Mutating a nanobody against an AraC/XylS-type helix-turn-helix protein

The target was an HTH araC/xylS-type domain-containing protein from an uncultured Woeseiaceae bacterium, and the sequence used may represent just one domain of it. The binder was a nanobody of 119 residues.

Target sequence: MKHGGDFIDSLNRVLGQSYTTSTLSVSQMAARMRISERQLQRRVKALTGLSPKQYLRRYRLEQSLVYLRDGVPVGEVAKAAGFSSHAYFTSCFKAEFGATPSRFQQGCR

Starting nanobody: QVKLEESGGGLVQAGRSLRLSCAASEHWGQIVLIGWFRQAPGKERESVAVIGLLTFSPSYADSVKGRFTISRDNAKKTLYLQMNSLKPEDTAVYYCAASIVSDLPQESWGQGTQVTVSS

Computed backbone of the complex, before any changes:
């Protein structure tokens, strides 16, 4: 695997196994990556411009697009994607994508 | 707005490989989700592999996991599906589809490319 791509691929694999747990912490992410929190922060920022917490949120929002596209009822998507609050999920989704989860799902066929 | 053109389909023997391409003409940077779907004769269309363009994390149908790989090339505005160890059950029309999310979320579909896997 290539260097920079290897790190993001590995991070995505770790998140794919754990993102639905709403209490997933940055320290747990770093431990699963077998690096320090400091190194996780630095490498994620260098590669993505985001903190690890911001990256996890973006990962969850992206997974929510897949759930919505697959027809999962909007009321179930926040929990399925690892958000502890439906209201927070909806706010983050709209901020990231410019439309509500319901509006996005209506655009899918 | 997004125009998608699939290519790379054809007739191939079981156990062999094919690589599908999906070229996007305009608005590549506005796509949030893009993927491959397939429809076999007499069956409903099903998701094969999708990738989000925020984190580039792929998702696969269980039936293709380990055999198919989705990837993209931003410079060429192209999505790929590498299909290895093909089985007759993979025979279908393969479609590329993309979601754009804005005030009016939209889904765009390509015309489809036939993949036929013979025994």
């Amino acid at each position: 695997m290539k260097h920079g791509g290897d790190f993001i691929d590995s991070l995505n694999r770790v998140l794919g196994q754990s993102y639905t747990t709403s209490t997933l912490s940055v320290s747990q992410m770093a431990a699963r990556m077998r690096i320090s929190e400091r190194q996780l922060q630095r490498r994620v920022k260098a590669l993505t411009g985001l903190s690890p917490k911001q990256y996890l949120r973006r990962y969850r929002l992206e997974q929510s697009l897949v759930y919505l596209r697959d027809g999962v009822p909007v009321g179930e998507v926040a929990k399925a994607a690892g958000f502890s609050s439906h209201a927070y999920f909806t706010s983050c989704f709209k901020a990231e994508f410019g439309a509500t989860p319901s509006r996005f799902q209506q655009g899918c066929r | 707005q997004v125009k998608l053109e699939e290519s790379g389909g054809g007739l191939v023997q079981a156990g062999r490989s094919l690589r599908l391409s999906c070229a996007a003409s305009e608005h590549w940077g506005q796509i949030v989700l893009i993927g491959w779907f397939r429809q076999a004769p007499g069956k409903e269309r099903e998701s094969v592999a999708v990738i989000g363009l925020l984190t580039f994390s792929p998702s696969y149908a269980d039936s293709v996991k380990g055999r198919f790989t989705i990837s993209r090339d931003n410079a060429k505005k192209t999505l790929y599906l590498q299909m290895n160890s093909l089985k007759p059950e993979d025979t279908a029309v393969y479609y590329c589809a993309a979601s754009i999310v804005s005030d009016l979320p939209q889904e765009s579909w390509g015309q489809g490319t036939q993949v036929t896997v013979s025994s």

Residues are numbered sequentially along each chain, with no antibody numbering scheme. The starting design sat against a mostly helical surface. In its CDR2 loop, Leu53, Leu54 and Thr55 made backbone hydrogen bonds to target Glu62. Val32 and Leu33 in CDR1 rested on target Leu65, while CDR3 covered target Phe97 and Phe104 and formed a salt bridge from its Glu107 to target Arg69.

All structures and binding outcomes here were computed, and none was checked by experiment. A script made each mutant from the best design so far, called the parent.

1. Owing to Leu54→His/Thr55→His, the predicted complex weakened. Both histidines kept backbone hydrogen bonds to target Glu62, but His54 lost the leucine's contact with target Glu96 and Phe97. His55 came away from target Tyr55, Arg58 and Tyr59, and although binder Phe56 took over that surface, it apparently could not compensate.

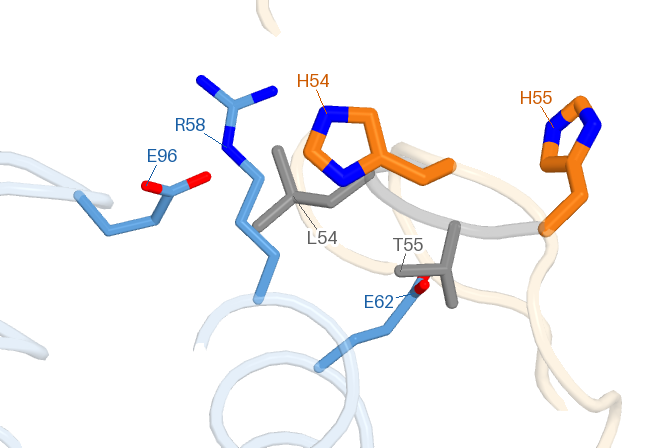
Leu54→His/Thr55→His near target Arg58, Glu62 and Glu96, with the parent laid onto the new pose, old side chains gray, new ones orange and target residues blue. These views use one predicted model apiece and draw its polar contacts as dashes; only those that persist from model to model count as bonds in the text.

2. In the Pro105→Ala/Glu107→Tyr mutant, predicted binding was far weaker than in the parent. Pro105 had rested on target Ala99, Arg103 and Phe104, and Glu107 had paired with target Arg69. The mutant could not be placed reliably, so the loss of that charge pair is only a plausible explanation.

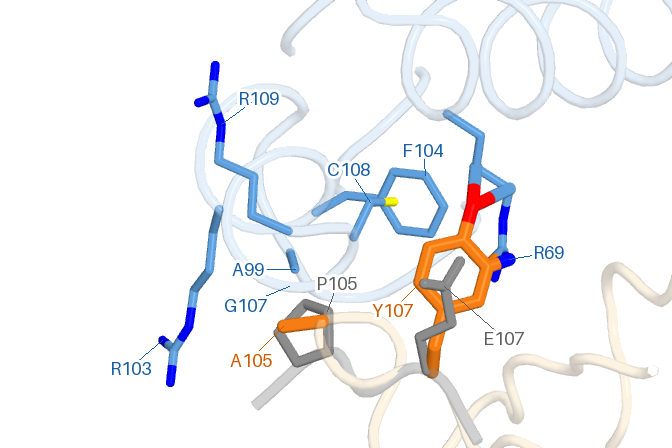
Pro105→Ala/Glu107→Tyr with target Arg69, Ala99, Arg103 and Phe104.

3. Consider Thr55→Val/Val101→Arg, which greatly worsened predicted binding. Val55 kept the threonine's packing and backbone bonds but lacked its hydroxyl for bonding to target Glu62. Arg101 traded contact with target Phe97 and Phe104 for a salt bridge and hydrogen bond to target Glu96. Either loss could have contributed.

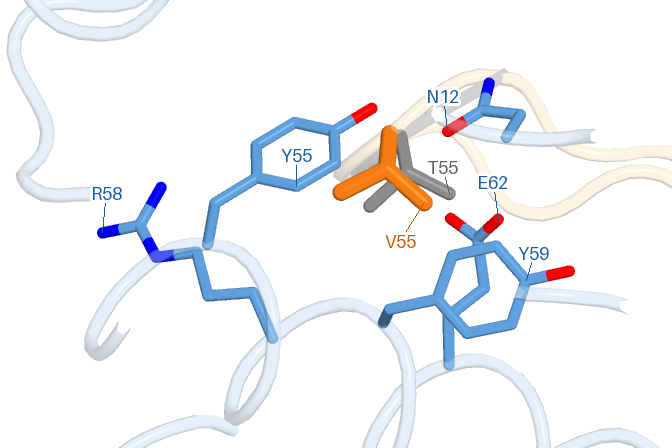
Thr55→Val among target Asn12, Tyr55, Arg58, Tyr59 and Glu62.

4. With Val32→Ile/Phe56→Gly, the modelled complex strengthened, and this mutant became the parent. Ile32 still touched target Leu65 and Phe97 and, being one carbon larger, also reached target Phe104. Binder Phe56 had only grazed the target, so removing its ring sacrificed little contact. Binder Leu104 also gained contacts with target Arg103 and Phe104. Better nonpolar packing may have helped, though neither mutation was tested alone.

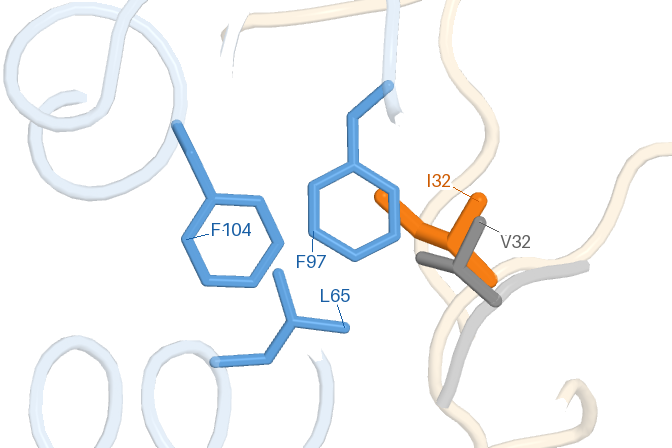
Val32→Ile beside target Leu65, Phe97 and Phe104.

5. In the Val101→Lys/Pro105→Leu mutant, computed binding was about as strong as in the parent, which was retained. Lys101 stayed against target Phe97 and added a hydrogen bond to the backbone of target Glu96. Leu105 lost the proline's contact with target Gln106 and its backbone bond to target Gly107. Gains and losses may have cancelled.

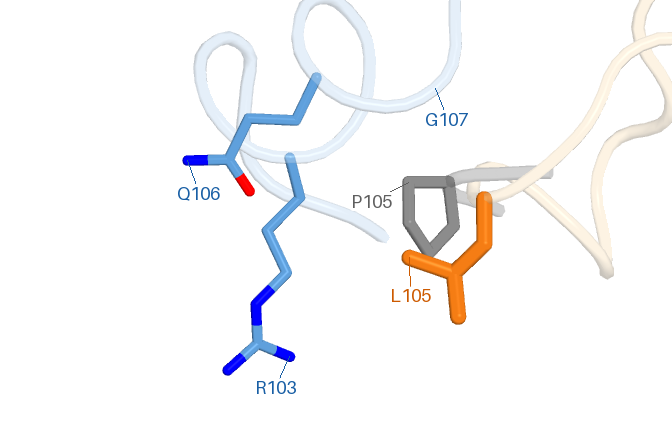
Pro105→Leu near target Arg103, Gln106 and Gly107.

6. Consider Val101→Gln/Glu107→Leu, which sharply reduced predicted binding. No dependable pose emerged. In the parent, Val101 lay on target Phe97 and Gly98, while Glu107 formed salt bridges with target Arg69 and Arg109. An uncharged leucine cannot make those bridges, which may account for part of the decline.

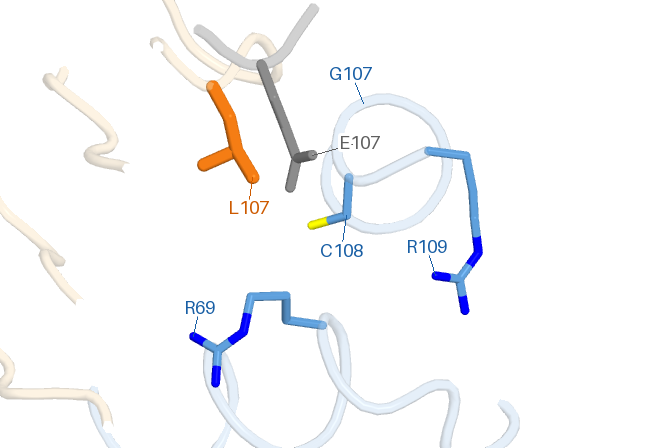
Glu107→Leu with target Arg69, Gly107, Cys108 and Arg109.

7. Owing to Thr55→Glu/Leu104→Val, the predicted complex became much weaker, and its arrangement was uncertain. Thr55 had hydrogen-bonded to target Glu62, so a glutamate there might have brought like charges together. The shorter Val104 may also have struggled to reach target Phe104 as the leucine had.

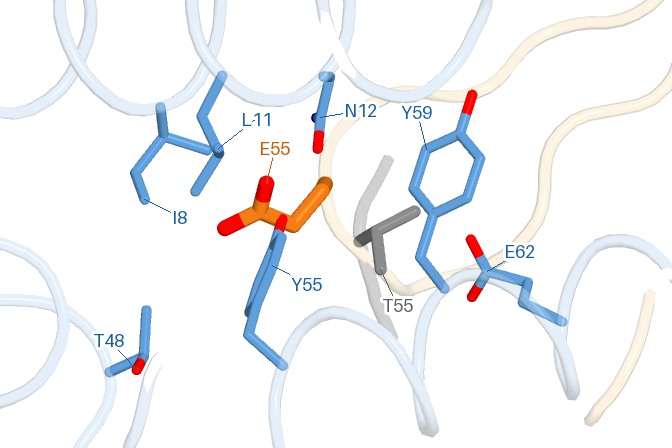
Thr55→Glu laid onto the parent's pose, near target Asn12, Tyr55, Tyr59 and Glu62.

8. In the Gly56→Arg/Ser57→Tyr mutant, modelled binding fell far below the parent's. Ser57 had nestled against target Tyr59 and hydrogen-bonded to it, whereas the bulky Tyr57 merely brushed the surface. Arg56 hardly engaged target Glu62 despite its opposite charge. Binder Leu54 also lost contact with target Glu96 and Phe97, suggesting a poorer fit along the loop.

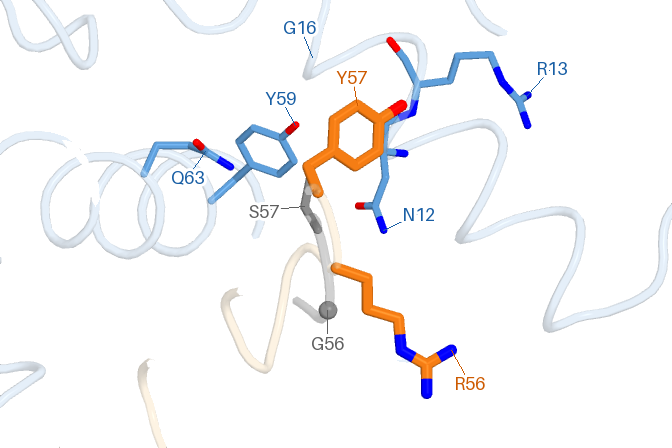
Gly56→Arg/Ser57→Tyr near target Asn12, Gly16, Tyr59 and Gln63.

9. Take Gly52→Asp/Glu107→Lys, which made predicted binding much worse. Without a trustworthy pose, the cause can only be inferred from the parent. Both mutations risked charge repulsion, Asp52 with nearby target Glu62, and Lys107 with target Arg69 and Arg109, the glutamate's former partners.

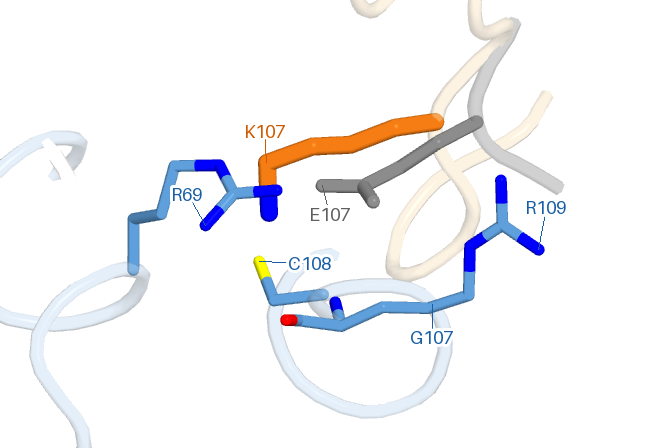
Glu107→Lys laid onto the parent's pose, beside target Arg69 and Arg109.

10. With Gly56→Pro/Ser59→Phe, the computed complex weakened greatly and had no well-defined pose. Gly56 had only skimmed target Glu62, as Ser59 had target Gln63 and Val66, so lost contacts do not explain the result. Proline's restricted backbone or phenylalanine's bulk might have disturbed CDR2.

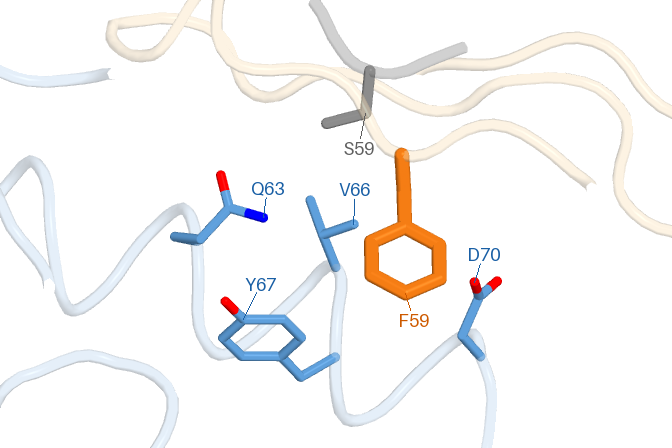
Ser59→Phe with target Gln63, Val66, Tyr67 and Asp70.

11. In the Leu33→Tyr/Leu54→Gly mutant, the predicted hold on the target was weaker than the parent's. Tyr33 stayed on target Leu65 but exchanged target Arg69 for Phe104. Gly54 kept its backbone bond to target Glu62 while giving up all the leucine's packing. The pose shifted, and binder Leu53 lost its own bond to that glutamate.

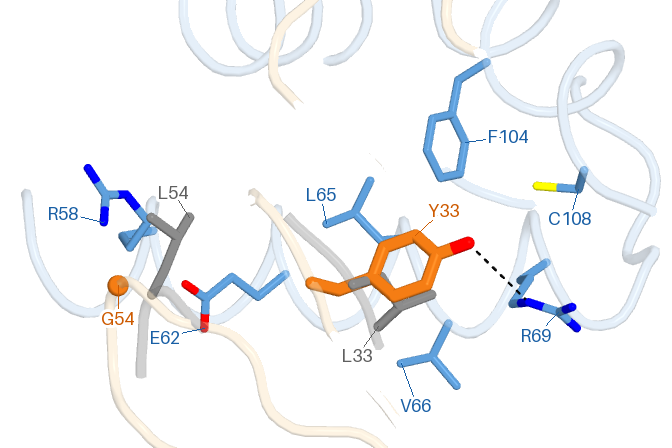
Leu33→Tyr/Leu54→Gly among target Arg58, Glu62, Leu65, Arg69 and Phe104.

12. Consider Leu33→Tyr/Pro105→Leu, which lowered expected binding by a wide margin. This time Tyr33 kept the leucine's partners, target Leu65 and Arg69, but neighbouring binder Ile32 lost contact with target Leu65 and Phe104, perhaps through crowding. Leu105 leaned on target Arg103 and lacked the proline's backbone bond to target Gly107.

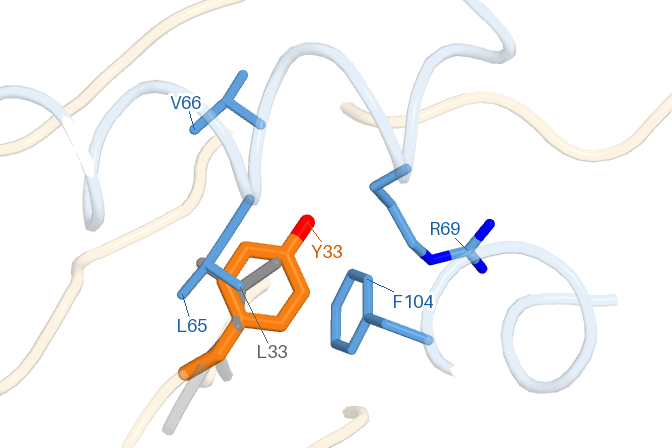
Leu33→Tyr beside target Leu65, Val66, Arg69 and Phe104.

13. Owing to Thr55→Pro/Pro105→Asn, the modelled complex was far weaker, with no reliable placement of the nanobody. The backbone of Thr55 had bonded to target Asn12 and Glu62, and proline, which has no amide hydrogen, probably could not reproduce that pattern. Pro105's contacts with target Gln106 and Gly107 were also at risk.

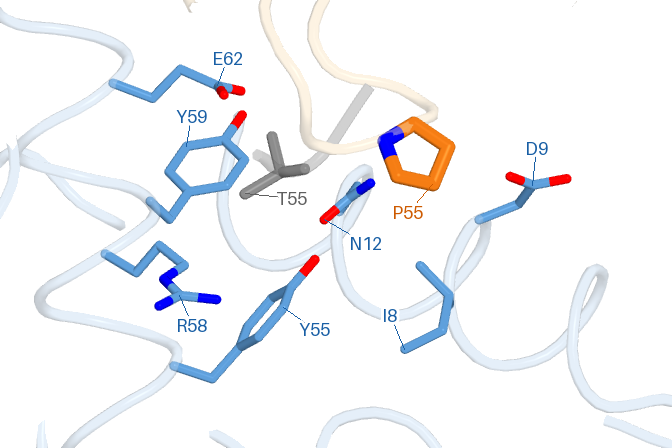
Thr55→Pro laid onto the parent's pose, near target Asn12, Tyr55, Tyr59 and Glu62.

14. In the Leu54→Met/Thr55→His mutant, predicted binding was much weaker than in the parent. Met54 touched target Glu62 but missed target Arg58, Glu96 and Phe97, suggesting that leucine's shape mattered as well as its nonpolar character. His55 packed broadly, yet lost the backbone bond to target Asn12 and the side-chain bond to target Glu62.

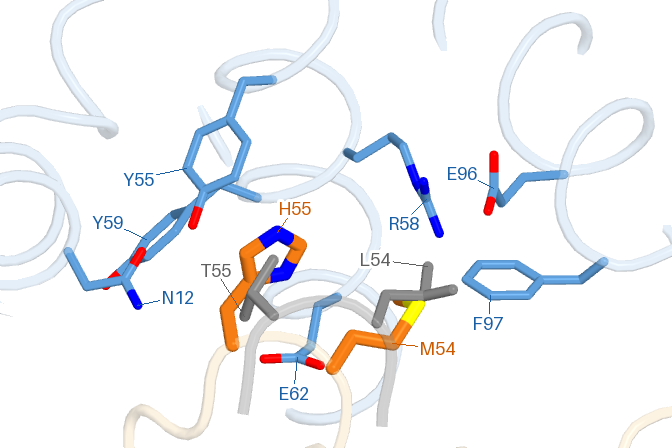
Leu54→Met/Thr55→His among target Asn12, Arg58, Glu62, Glu96 and Phe97.

15. Consider Thr55→Val/Pro58→Ile, which improved predicted binding and was carried forward as the parent. Val55, similar in shape to threonine, kept the backbone bonds and added packing on target Arg58. The hydroxyl's bond to target Glu62 disappeared, but that glutamate now accepted hydrogen bonds from binder Gly56 and Ser57. Ile58 made no lasting target contact. Removing the proline may have let the loop settle differently, though the effects of the two mutations were not separated.

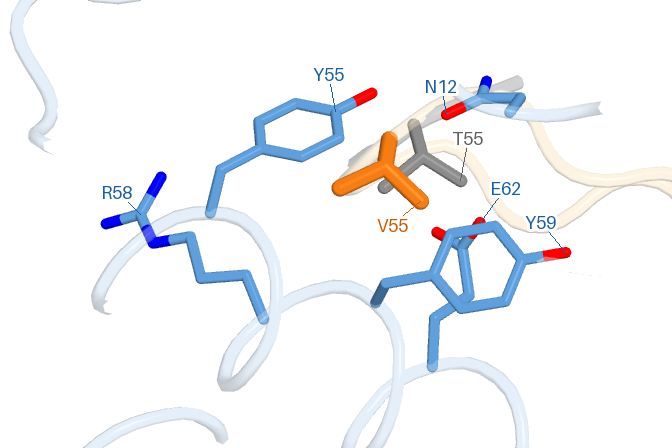
Thr55→Val beside target Asn12, Tyr55, Arg58, Tyr59 and Glu62.

16. With Ser57→Ala/Pro105→Leu, the computed complex weakened sharply. Ala57 retained its backbone bond and its contact with target Tyr59, but without a hydroxyl it lost the side-chain bonds to target Glu62 and Gln63. Leu105 left target Arg103, where the proline had rested in this parent, and scarcely reached target Gly107.

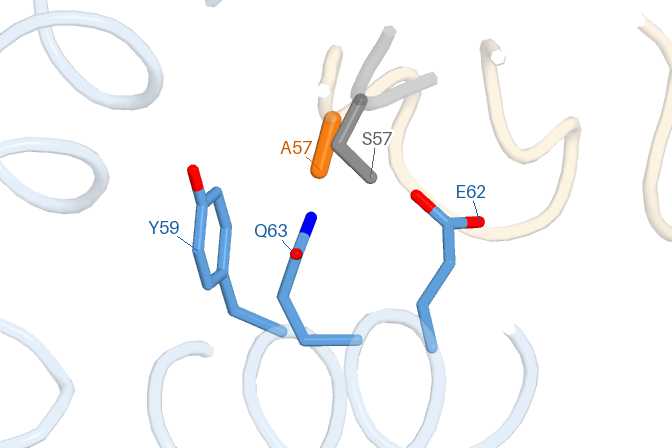
Ser57→Ala near target Tyr59, Glu62 and Gln63.

17. In the Gly56→Arg/Leu104→Trp mutant, expected binding was far weaker than in the parent. Arg56 added a backbone bond to target Asn12. However, Leu104 had touched both target Phe97 and Phe104, and Trp104 kept only the latter. Binder Ile32 also came off target Leu65, so the larger ring may have fitted this patch poorly.

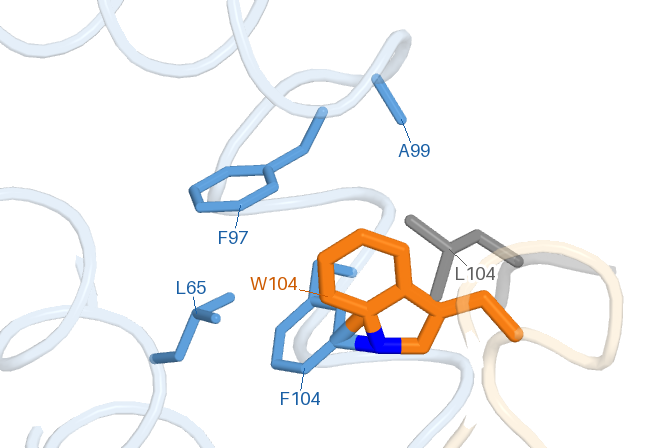
Leu104→Trp among target Leu65, Phe97, Ala99 and Phe104.

18. Take Ser99→Leu/Pro105→Gln, which worsened predicted binding. Leu99 packed against target Phe104, which the serine had only grazed, but Gln105 lost the proline's contact with target Arg103. Binder Glu107 and Trp109 also lost packing near the target's C-terminus, and together these losses may have outweighed the gain.

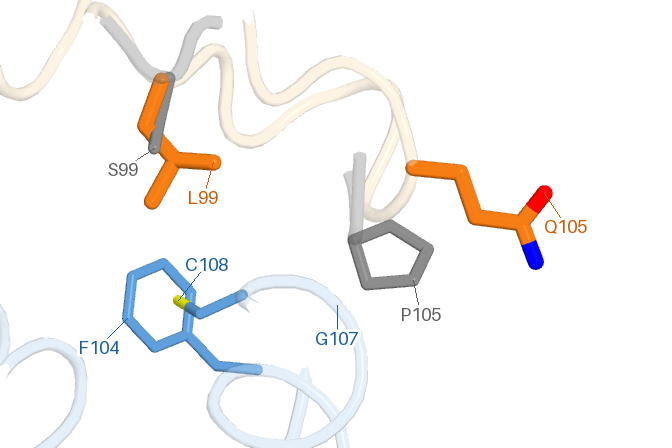
Ser99→Leu/Pro105→Gln near target Phe104, Gly107 and Cys108, with the parent laid onto the new pose.

The best design overall was mutant 15, carrying Val32→Ile/Thr55→Val/Phe56→Gly/Pro58→Ile. Its interface was modelled with confidence, and it was predicted to bind far better than the starting nanobody.

Final nanobody: QVKLEESGGGLVQAGRSLRLSCAASEHWGQIILIGWFRQAPGKERESVAVIGLLVGSISYADSVKGRFTISRDNAKKTLYLQMNSLKPEDTAVYYCAASIVSDLPQESWGQGTQVTVSS

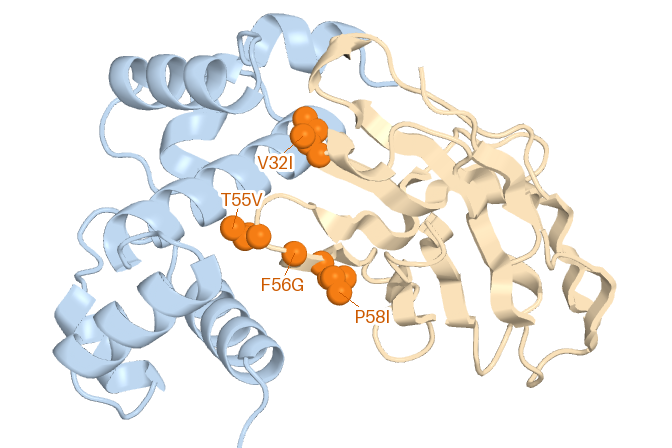
The whole final complex, with the target pale blue, the binder pale orange and side chains that differ from the start as orange spheres.

Against this target, the predictions favored a CDR2 whose backbone, from position 53 to 57, hydrogen-bonded to target Glu62. The preferred side chains were leucine at 54 to reach target Arg58 and Phe97, a compact branched residue at 55 against target Tyr55 and Tyr59, glycine at 56, and serine at 57 to offer a hydroxyl to target Glu62 and Gln63. They also favored medium-sized aliphatic residues at binder positions 32 and 104 over target Leu65, Phe97 and Phe104, and a glutamate at binder position 107 opposite target Arg69.

Because mutations always came in pairs, advice on any single position is an inference. Within that limit, the predictions argued against removing the binder's negative charge at 107, replacing its Leu54, putting histidine, glutamate or proline at 55, putting arginine or proline at 56, and adding large aromatic rings at 33, 57, 59 or 104.